Nanobody design against a YbjN domain protein

The target is a YbjN domain-containing protein from Eubacteriales. The site is mostly helical, with an adjoining loop and some strand residues, and the binder is a nanobody.

Target sequence: MASYLPDERVDPAAALLEALAYNGIPYRGEKDGVRFVFEDGSRRWETVCRYAPQTVMIYGVYPFPVADKGRALHQANQVNATLTRGGLFLSGERIVLRVSADLFDAYSAQESITRALEYSAGVMKHFWTQMEACAKQSGVFQH

Starting nanobody: QVQLQESGGGLVQAGGSLRLSCAASGNILITFRMGWYRQAPGKEREFVAAIAFNGGAEYADSVKGRFTISRDNAKNTVYLQMNSLKPEDTAVYYCASSRGRYWGQGTQVTVSS

Predicted structure:
């Protein structure tokens, strides 16, 4: 179901910034969203948030280019079957996770965005090893 | 789903200290903001302290200067150091996500005079 536009709309840009500040997540502002690097130990990935009417879209980018697009798509499909929302897809040479937050009112918007951000980070972390197995080897000496 | 488990409660004399722990577990799990709430018998549950992912902390006025919240993101664990305890701190203490989406079962803290 596509979102509808009531007369008293949520401001997705304000809600996104409030959620990031509330959760202590530093970010860099962009024309139509924000960007930040999420860290989990030595694992680092970029997260890009974009906003649209009544929606925030959250893109987590696995930082390694894939070696074989067919294998990567197969692995992404297997993971997608286990997700409760969002999905992995191949964008150029990298696997990307898209999770959305539907914003129905100002009261719930920050929590909806927070839960979507948490899910994005959790999925990226949980499937990291499986996605990394699809990566091109780097730093390996080729005779 | 997320499961939260509190520990560290008990009986302590006024002026004493306790340290509560909250371990989070689950299949796909990160919680950015975690907190502690408490409920005394016959009263509504009230906010005690919260900590953001970057370590920024917020406290109820009644516990400022006496309680310290901290976290270990690698262990998915949040701590509440409670010093200078008073009988009015007696309650069941609950670990929760910042807005109460997930709750632990609670741990009893009893401060005797």
């Amino acid at each position: 179901m596509a979102s509808y536009l009531p007369d008293e709309r949520v401001d997705p840009a304000a809600a996104l910034l409030e959620a990031l500040a509330y959760n202590g997540i530093p970010y860099r502002g962009e024309k139509d969203g924000v960007r930040f690097v999420f860290e989990d130990g030595s694992r680092r990935w970029e997260t890009v948030c974009r906003y649209a009417p009544q929606t925030v879209m959250i893109y987590g980018v696995y930082p390694f280019p894939v070696a074989d697009k067919g294998r990567a798509l197969h692995q992404a499909n297997q993971v997608n079957a286990t997700l409760t929302r969002g999905g992995l897809f191949l964008s150029g040479e990298r696997i990307v996770l898209r999770v959305s937050a539907d914003l129905f009112d100002a009261y719930s918007a920050q929590e909806s965005i927070t839960r979507a951000l948490e899910y994005s980070a959790g999925v990226m972390k949980h499937f990291w090893t499986q996605m990394e197995a699809c990566a091109k080897q780097s730093g390996v000496f080729q005779h | 789903q997320v499961q939260l488990q509190e520990s560290g409660g008990g009986l302590v004399q006024a002026g004493g200290s306790l340290r509560l722990s909250c371990a989070a577990s689950g299949n796909i799990l990160i919680t950015f903001r975690m907190g502690w709430y408490r409920q005394a018998p016959g009263k509504e549950r009230e906010f005690v302290a919260a900590i953001a992912f970057n370590g920024g902390a917020e406290y109820a006025d009644s516990v400022k200067g006496r309680f310290t919240i901290s976290r270990d993101n690698a262990k998915n664990t949040v701590y509440l150091q409670m010093n200078s305890l008073k009988p009015e701190d007696t309650a069941v203490y609950y670990c929760a996500s910042s807005r109460g989406r997930y709750w632990g079962q609670g741990t009893q803290v009893t401060v005797s005079s």

Residues are numbered sequentially along each chain, not by an antibody scheme. All structures and binding effects here are model predictions, and experiments might disagree.

At the start, the nanobody's CDR1 lies along the target helix bearing E118, A121 and G122. CDR2 meets target N23, G24 and F38, and CDR3 reaches target Q110 and R115. Every swap is in the binder, and each design is compared with the parent sequence, meaning the best one so far.

1. For the I30D variant, binding to the target probably deteriorates sharply. Binder I30 rests against target A121, G122 and K125, and with aspartate no reliable complex emerges. Alanine and glycine offer a largely nonpolar surface, so covering them with a charge is likely costly.

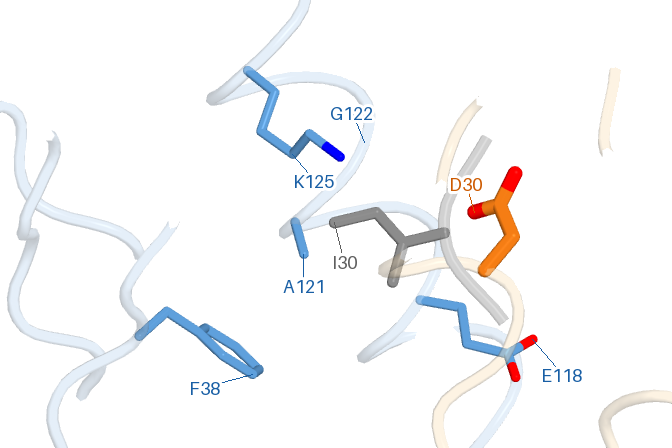
I30D near target A121, G122 and K125, with the old side chain gray, the new one orange and target residues blue. The close-ups each come from a single predicted structure, whose polar contacts are dashed; some don't hold up in repeat predictions, and the text doesn't count them.

2. Given F32V+R33A, predicted binding drops steeply. Binder F32 fills a patch formed by target N23, I25, F38, L117, E118 and A121, while R33 lies against target Y22 and hydrogen bonds to it. The variant has no dependable placement. Both swaps remove much of a side chain, and either could be responsible.

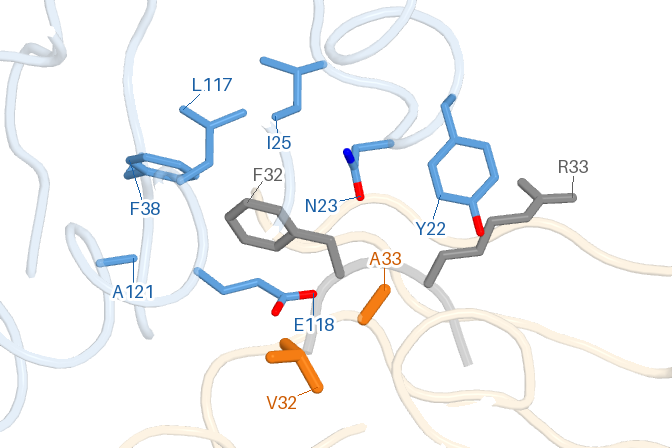
F32V+R33A beside target Y22, N23, F38 and L117.

3. Carrying I30K+F53N, the binder is expected to attach less firmly. In the parent, I30 covers target A121 and G122, and F53 leans on target F38 while its backbone bonds to that of target N23. The new arrangement is uncertain. Trading two hydrophobic side chains for polar ones plausibly weakens the packing.

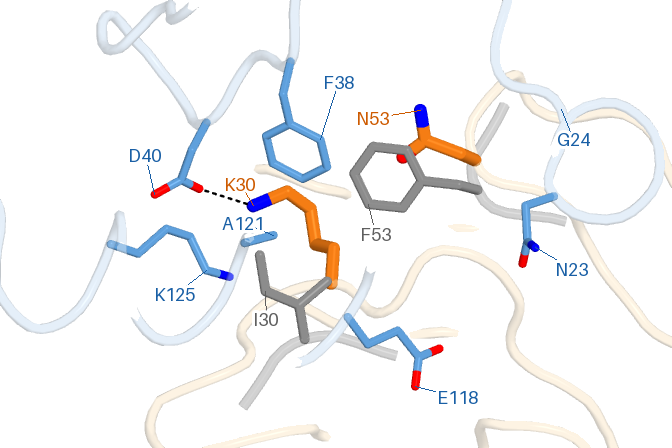
I30K+F53N near target N23, F38, A121 and K125.

4. With T31Q+R101D, the modelled interaction is essentially undisturbed. Binder position 31 only grazes target E118 either way. R101 sits against the like-charged target R115, and D101 forms a salt bridge there but approaches the acidic target E111. One repulsion may simply replace another. Binder I28 also loses target V123, and the parent stays.

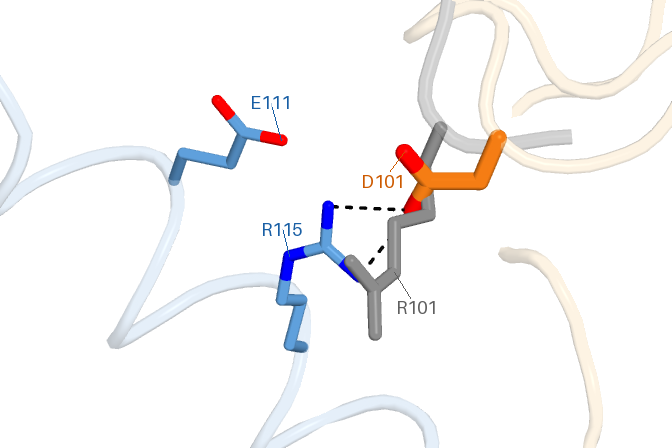
R101D with target E111 and R115.

5. For the I28V variant, binding probably persists almost unchanged. The shorter side chain keeps target Y119 and G122 but gives up V123 and H126, suggesting that those contacts add little here. The swap is not carried forward.

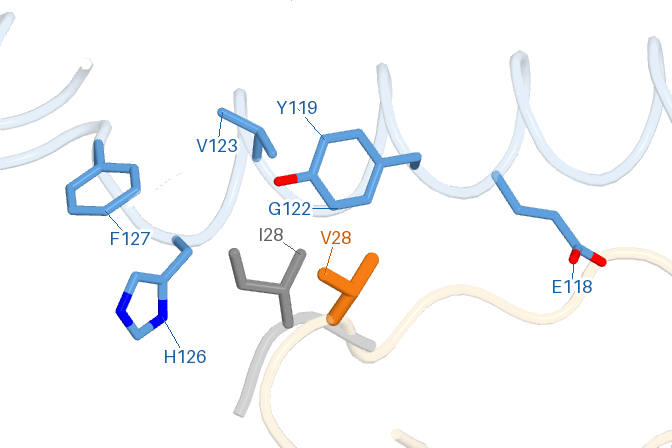
I28V near target Y119, G122, V123 and H126.

6. Given F32L+R99Y, predicted binding rises. Binder L32 no longer reaches target I25 or A121, but keeps N23, F38, L117 and E118, including the backbone hydrogen bond to E118. Y99 retains arginine's hydrogen bond to target Q110 and adds packing against Y22, Q110, E111 and T114. That broader contact is an appealing explanation, though neither swap is tested alone. This design becomes the parent sequence.

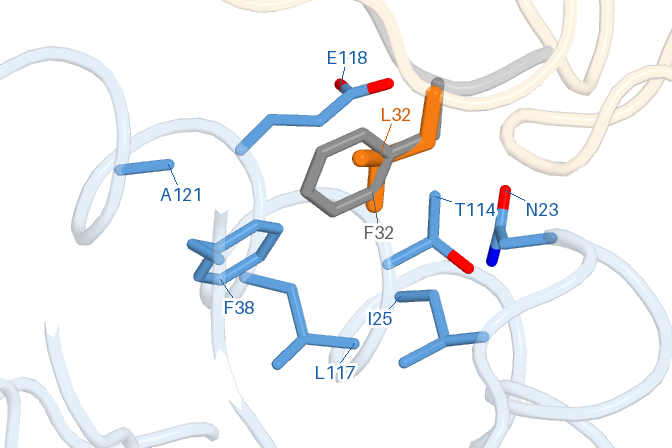
F32L among target N23, I25, F38, L117 and E118.

7. Carrying I28A+S98L, the binder is predicted to attach less firmly. Alanine gives up the packing of I28 on target Y119, G122 and V123, leaving only faint contact with the helix. L98 trades target Y22 for T114 and R115, while binder Y99 loses T114 and R101 loses R115. The larger residue may be displacing its neighbours, and the loss at 28 may contribute too.

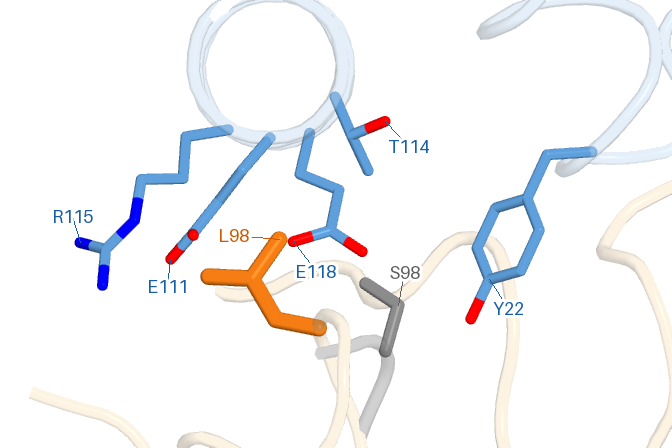
S98L near target Y22, T114 and R115.

8. With L32I+S98G, the modelled interaction is severely undermined. The parent has L32 against target F38 and L117 and S98 against target Y22, but the variant cannot be placed with confidence. Isoleucine branches closer to the backbone and may fit poorly, while glycine removes a side chain and could loosen CDR3.

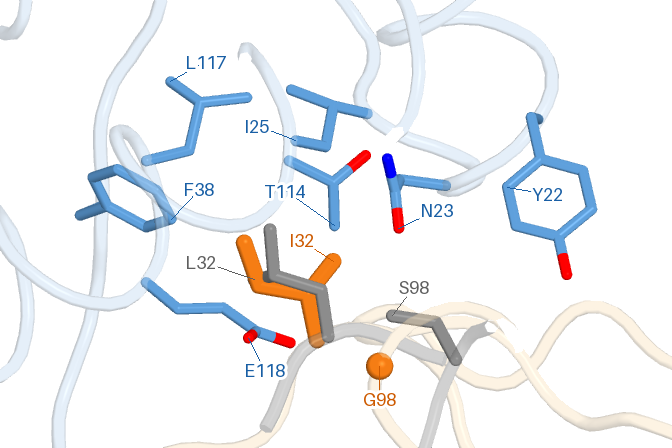
L32I+S98G beside target Y22, F38, L117 and E118.

9. For the L32R+R33H variant, binding probably deteriorates greatly. No trustworthy complex results. Arginine would bring a charge into the largely hydrophobic patch around binder L32, and histidine may be too short to copy the hydrogen bond from R33 to the backbone of target Y22.

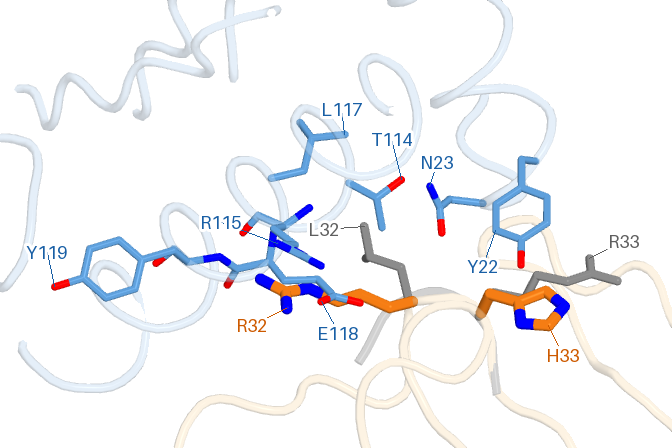
L32R+R33H overlaid on the parent's pose, near target Y22, N23, L117 and E118.

10. Given R33K+S98T, predicted binding drops. Binder K33 keeps both the packing on target Y22 and the hydrogen bond to its backbone. T98 still touches Y22 and adds target T114. These contacts do not explain the decline, so even conservative swaps need checking.

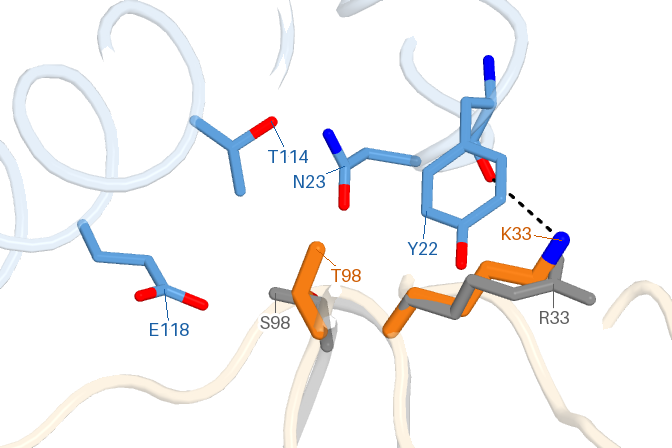
R33K+S98T with target Y22, N23, T114 and E118.

11. Carrying R33L+F53M, the binder is expected to attach far less firmly. Its position on the target becomes uncertain. Leucine cannot supply arginine's side-chain hydrogen bond to target Y22, and methionine replaces the ring against target F38 with a flexible chain. Either loss could matter.

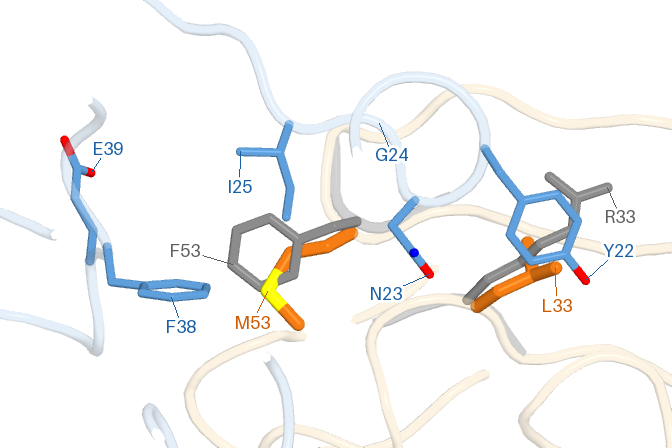
R33L+F53M overlaid on the parent's pose, near target Y22, N23 and F38.

12. With I28V+S98E, the modelled interaction is badly undermined. No convincing arrangement replaces the contacts of binder I28 with the helix and S98 with target Y22. I28V was tolerated in an earlier parent, so suspicion falls on S98E, which would put a negative charge near target E118.

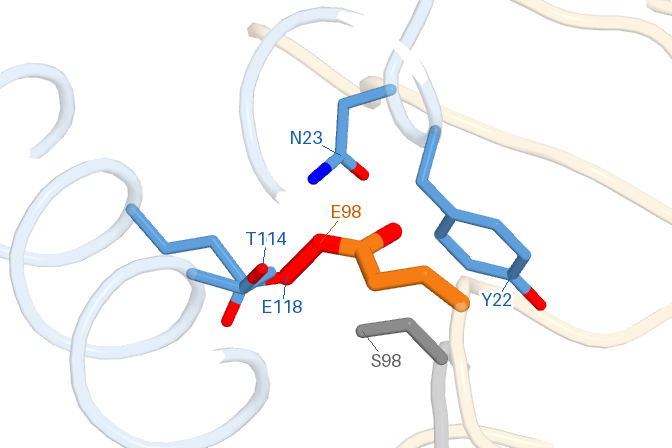
S98E near target Y22, T114 and E118.

13. For the L29F+A52T variant, binding probably improves. Binder position 29 remains peripheral, brushing target E118 and G122 instead of K125. A52 hardly reaches target N23 and G24, whereas T52 packs against both, and binder I28 gains target F127. Threonine may fill a small gap while phenylalanine adjusts CDR1, but their contributions cannot be separated. Both swaps enter the parent sequence.

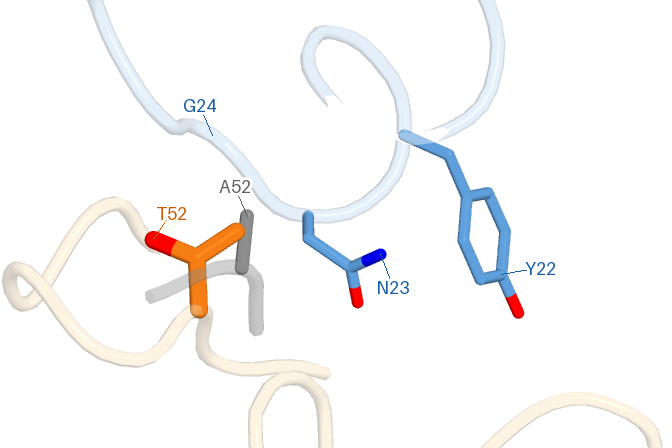
A52T beside target Y22, N23 and G24.

14. Given L32F+S98V, predicted binding drops sharply. Binder F32 regains target I25 and A121, and V98 touches target Y22 as serine does, so the contacts offer no clear reason. Valine lacks serine's hydroxyl, and phenylalanine may suit this parent less than leucine. More contacts do not guarantee a better design.

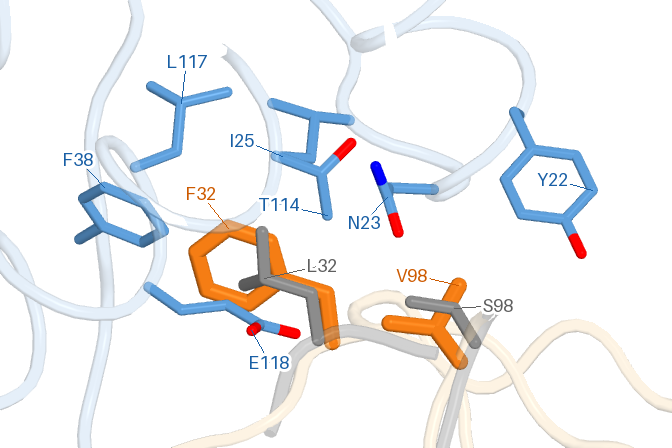
L32F+S98V among target Y22, I25, F38, L117 and E118.

15. Carrying T31V+Y99R, the binder is predicted to attach less firmly. Position 31 again scarcely meets target E118. R99 keeps target Y22 and the hydrogen bond to Q110 but loses E111 and T114, and binder S98 slips off Y22. Together with design 6, this suggests that tyrosine's broad face is useful, although T31V could also play a part.

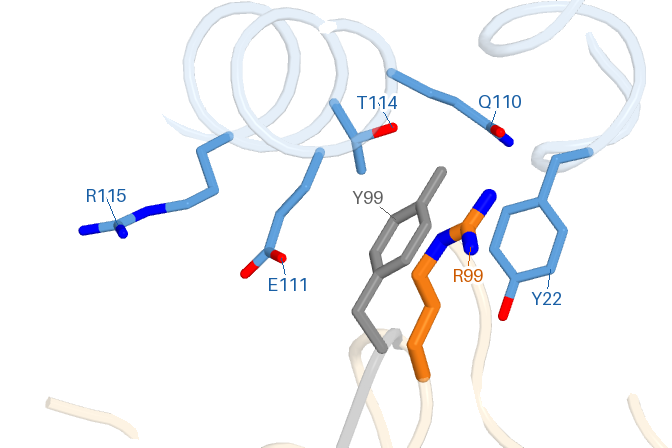
Y99R near target Y22, Q110, E111 and T114.

16. With N54D+R101K, the modelled interaction is greatly undermined. In this parent, binder N54 skims target G24, I25 and P26, and R101 forms a salt bridge with target E111. The variant finds no reliable placement. Aspartate may be unwelcome beside the loop's backbone carbonyls, but since lysine keeps the positive charge at 101, so large a loss is hard to explain from contacts.

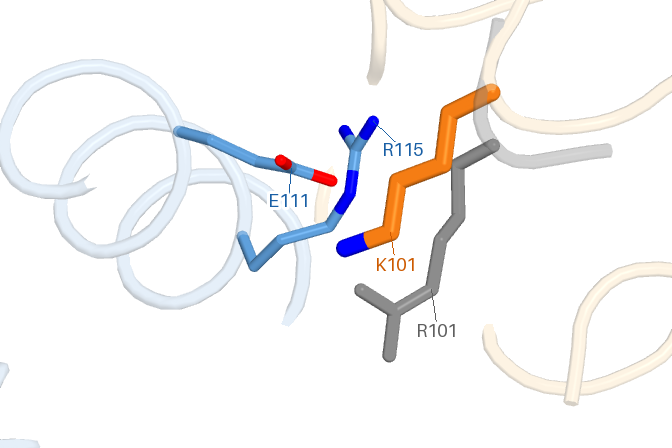
R101K overlaid on the parent's pose, with target E111 and R115.

17. For the I30Y variant, binding probably improves. Binder I30 touches target E118, A121 and G122, whereas Y30 keeps A121, reaches F38 and hydrogen bonds to the backbone of E39. Binder N27 and F29 gain backbone hydrogen bonds to target H126 and K125 respectively, N73 loses its bond to K125, and L32 picks up target I25. Tyrosine appears to bridge helix and strand, offering a nonpolar ring that aspartate and lysine lack. This becomes the parent sequence.

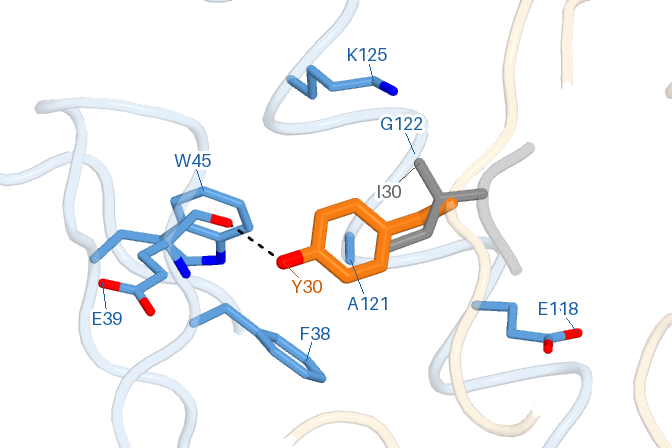
I30Y near target F38, E39, W45 and A121.

18. Given L32R+R101E, predicted binding drops steeply. Glutamate might relieve the repulsion between binder R101 and target R115, but no credible complex forms. As in design 9, arginine replaces a leucine packed against target F38, and burying that charge is the likelier problem, though it is not isolated.

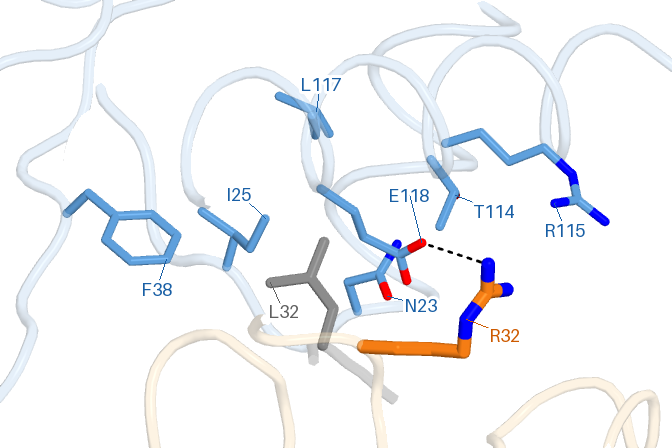
L32R among target N23, I25, F38, L117 and E118.

The best overall is design 17, which carries L29F+I30Y+F32L+A52T+R99Y. It is predicted to bind far better than the starting nanobody, with a confidently modelled interface.

Final nanobody: QVQLQESGGGLVQAGGSLRLSCAASGNIFYTLRMGWYRQAPGKEREFVAAITFNGGAEYADSVKGRFTISRDNAKNTVYLQMNSLKPEDTAVYYCASSYGRYWGQGTQVTVSS

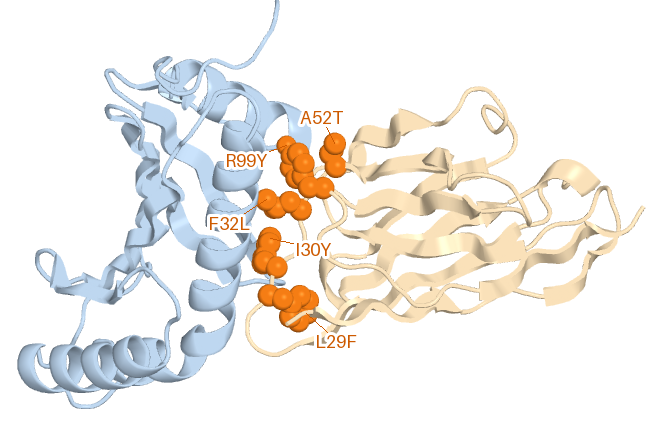
The final complex, with the target pale blue, the binder pale orange and side chains that differ from the start as orange spheres.

The predictions favor a hydrophobic CDR1 supported by hydrogen bonds. Binder position 28 suits isoleucine, or valine in the starting background, against target Y119 and G122. Position 30 favors tyrosine, spanning target A121, F38 and the E39 backbone, and this is the only gain traced to a single swap. Position 32 does best with leucine near target I25 and F38.

Around target Y22, the favored binder residues are R33, a small S98 that also hydrogen bonds to target E118 in the final model, and Y99, whose ring extends to Q110, E111 and T114. In CDR2, the predictions favor T52, F53 and N54 along target N23 and G24, with F53 also covering F38.

The predictions argue against charges at binder positions 30 and 32, and against replacing R33, F53 or S98, although most of that evidence comes from paired swaps. Position 31 makes little contact, and an added salt bridge at 101, between oppositely charged target residues, brings no clear predicted gain.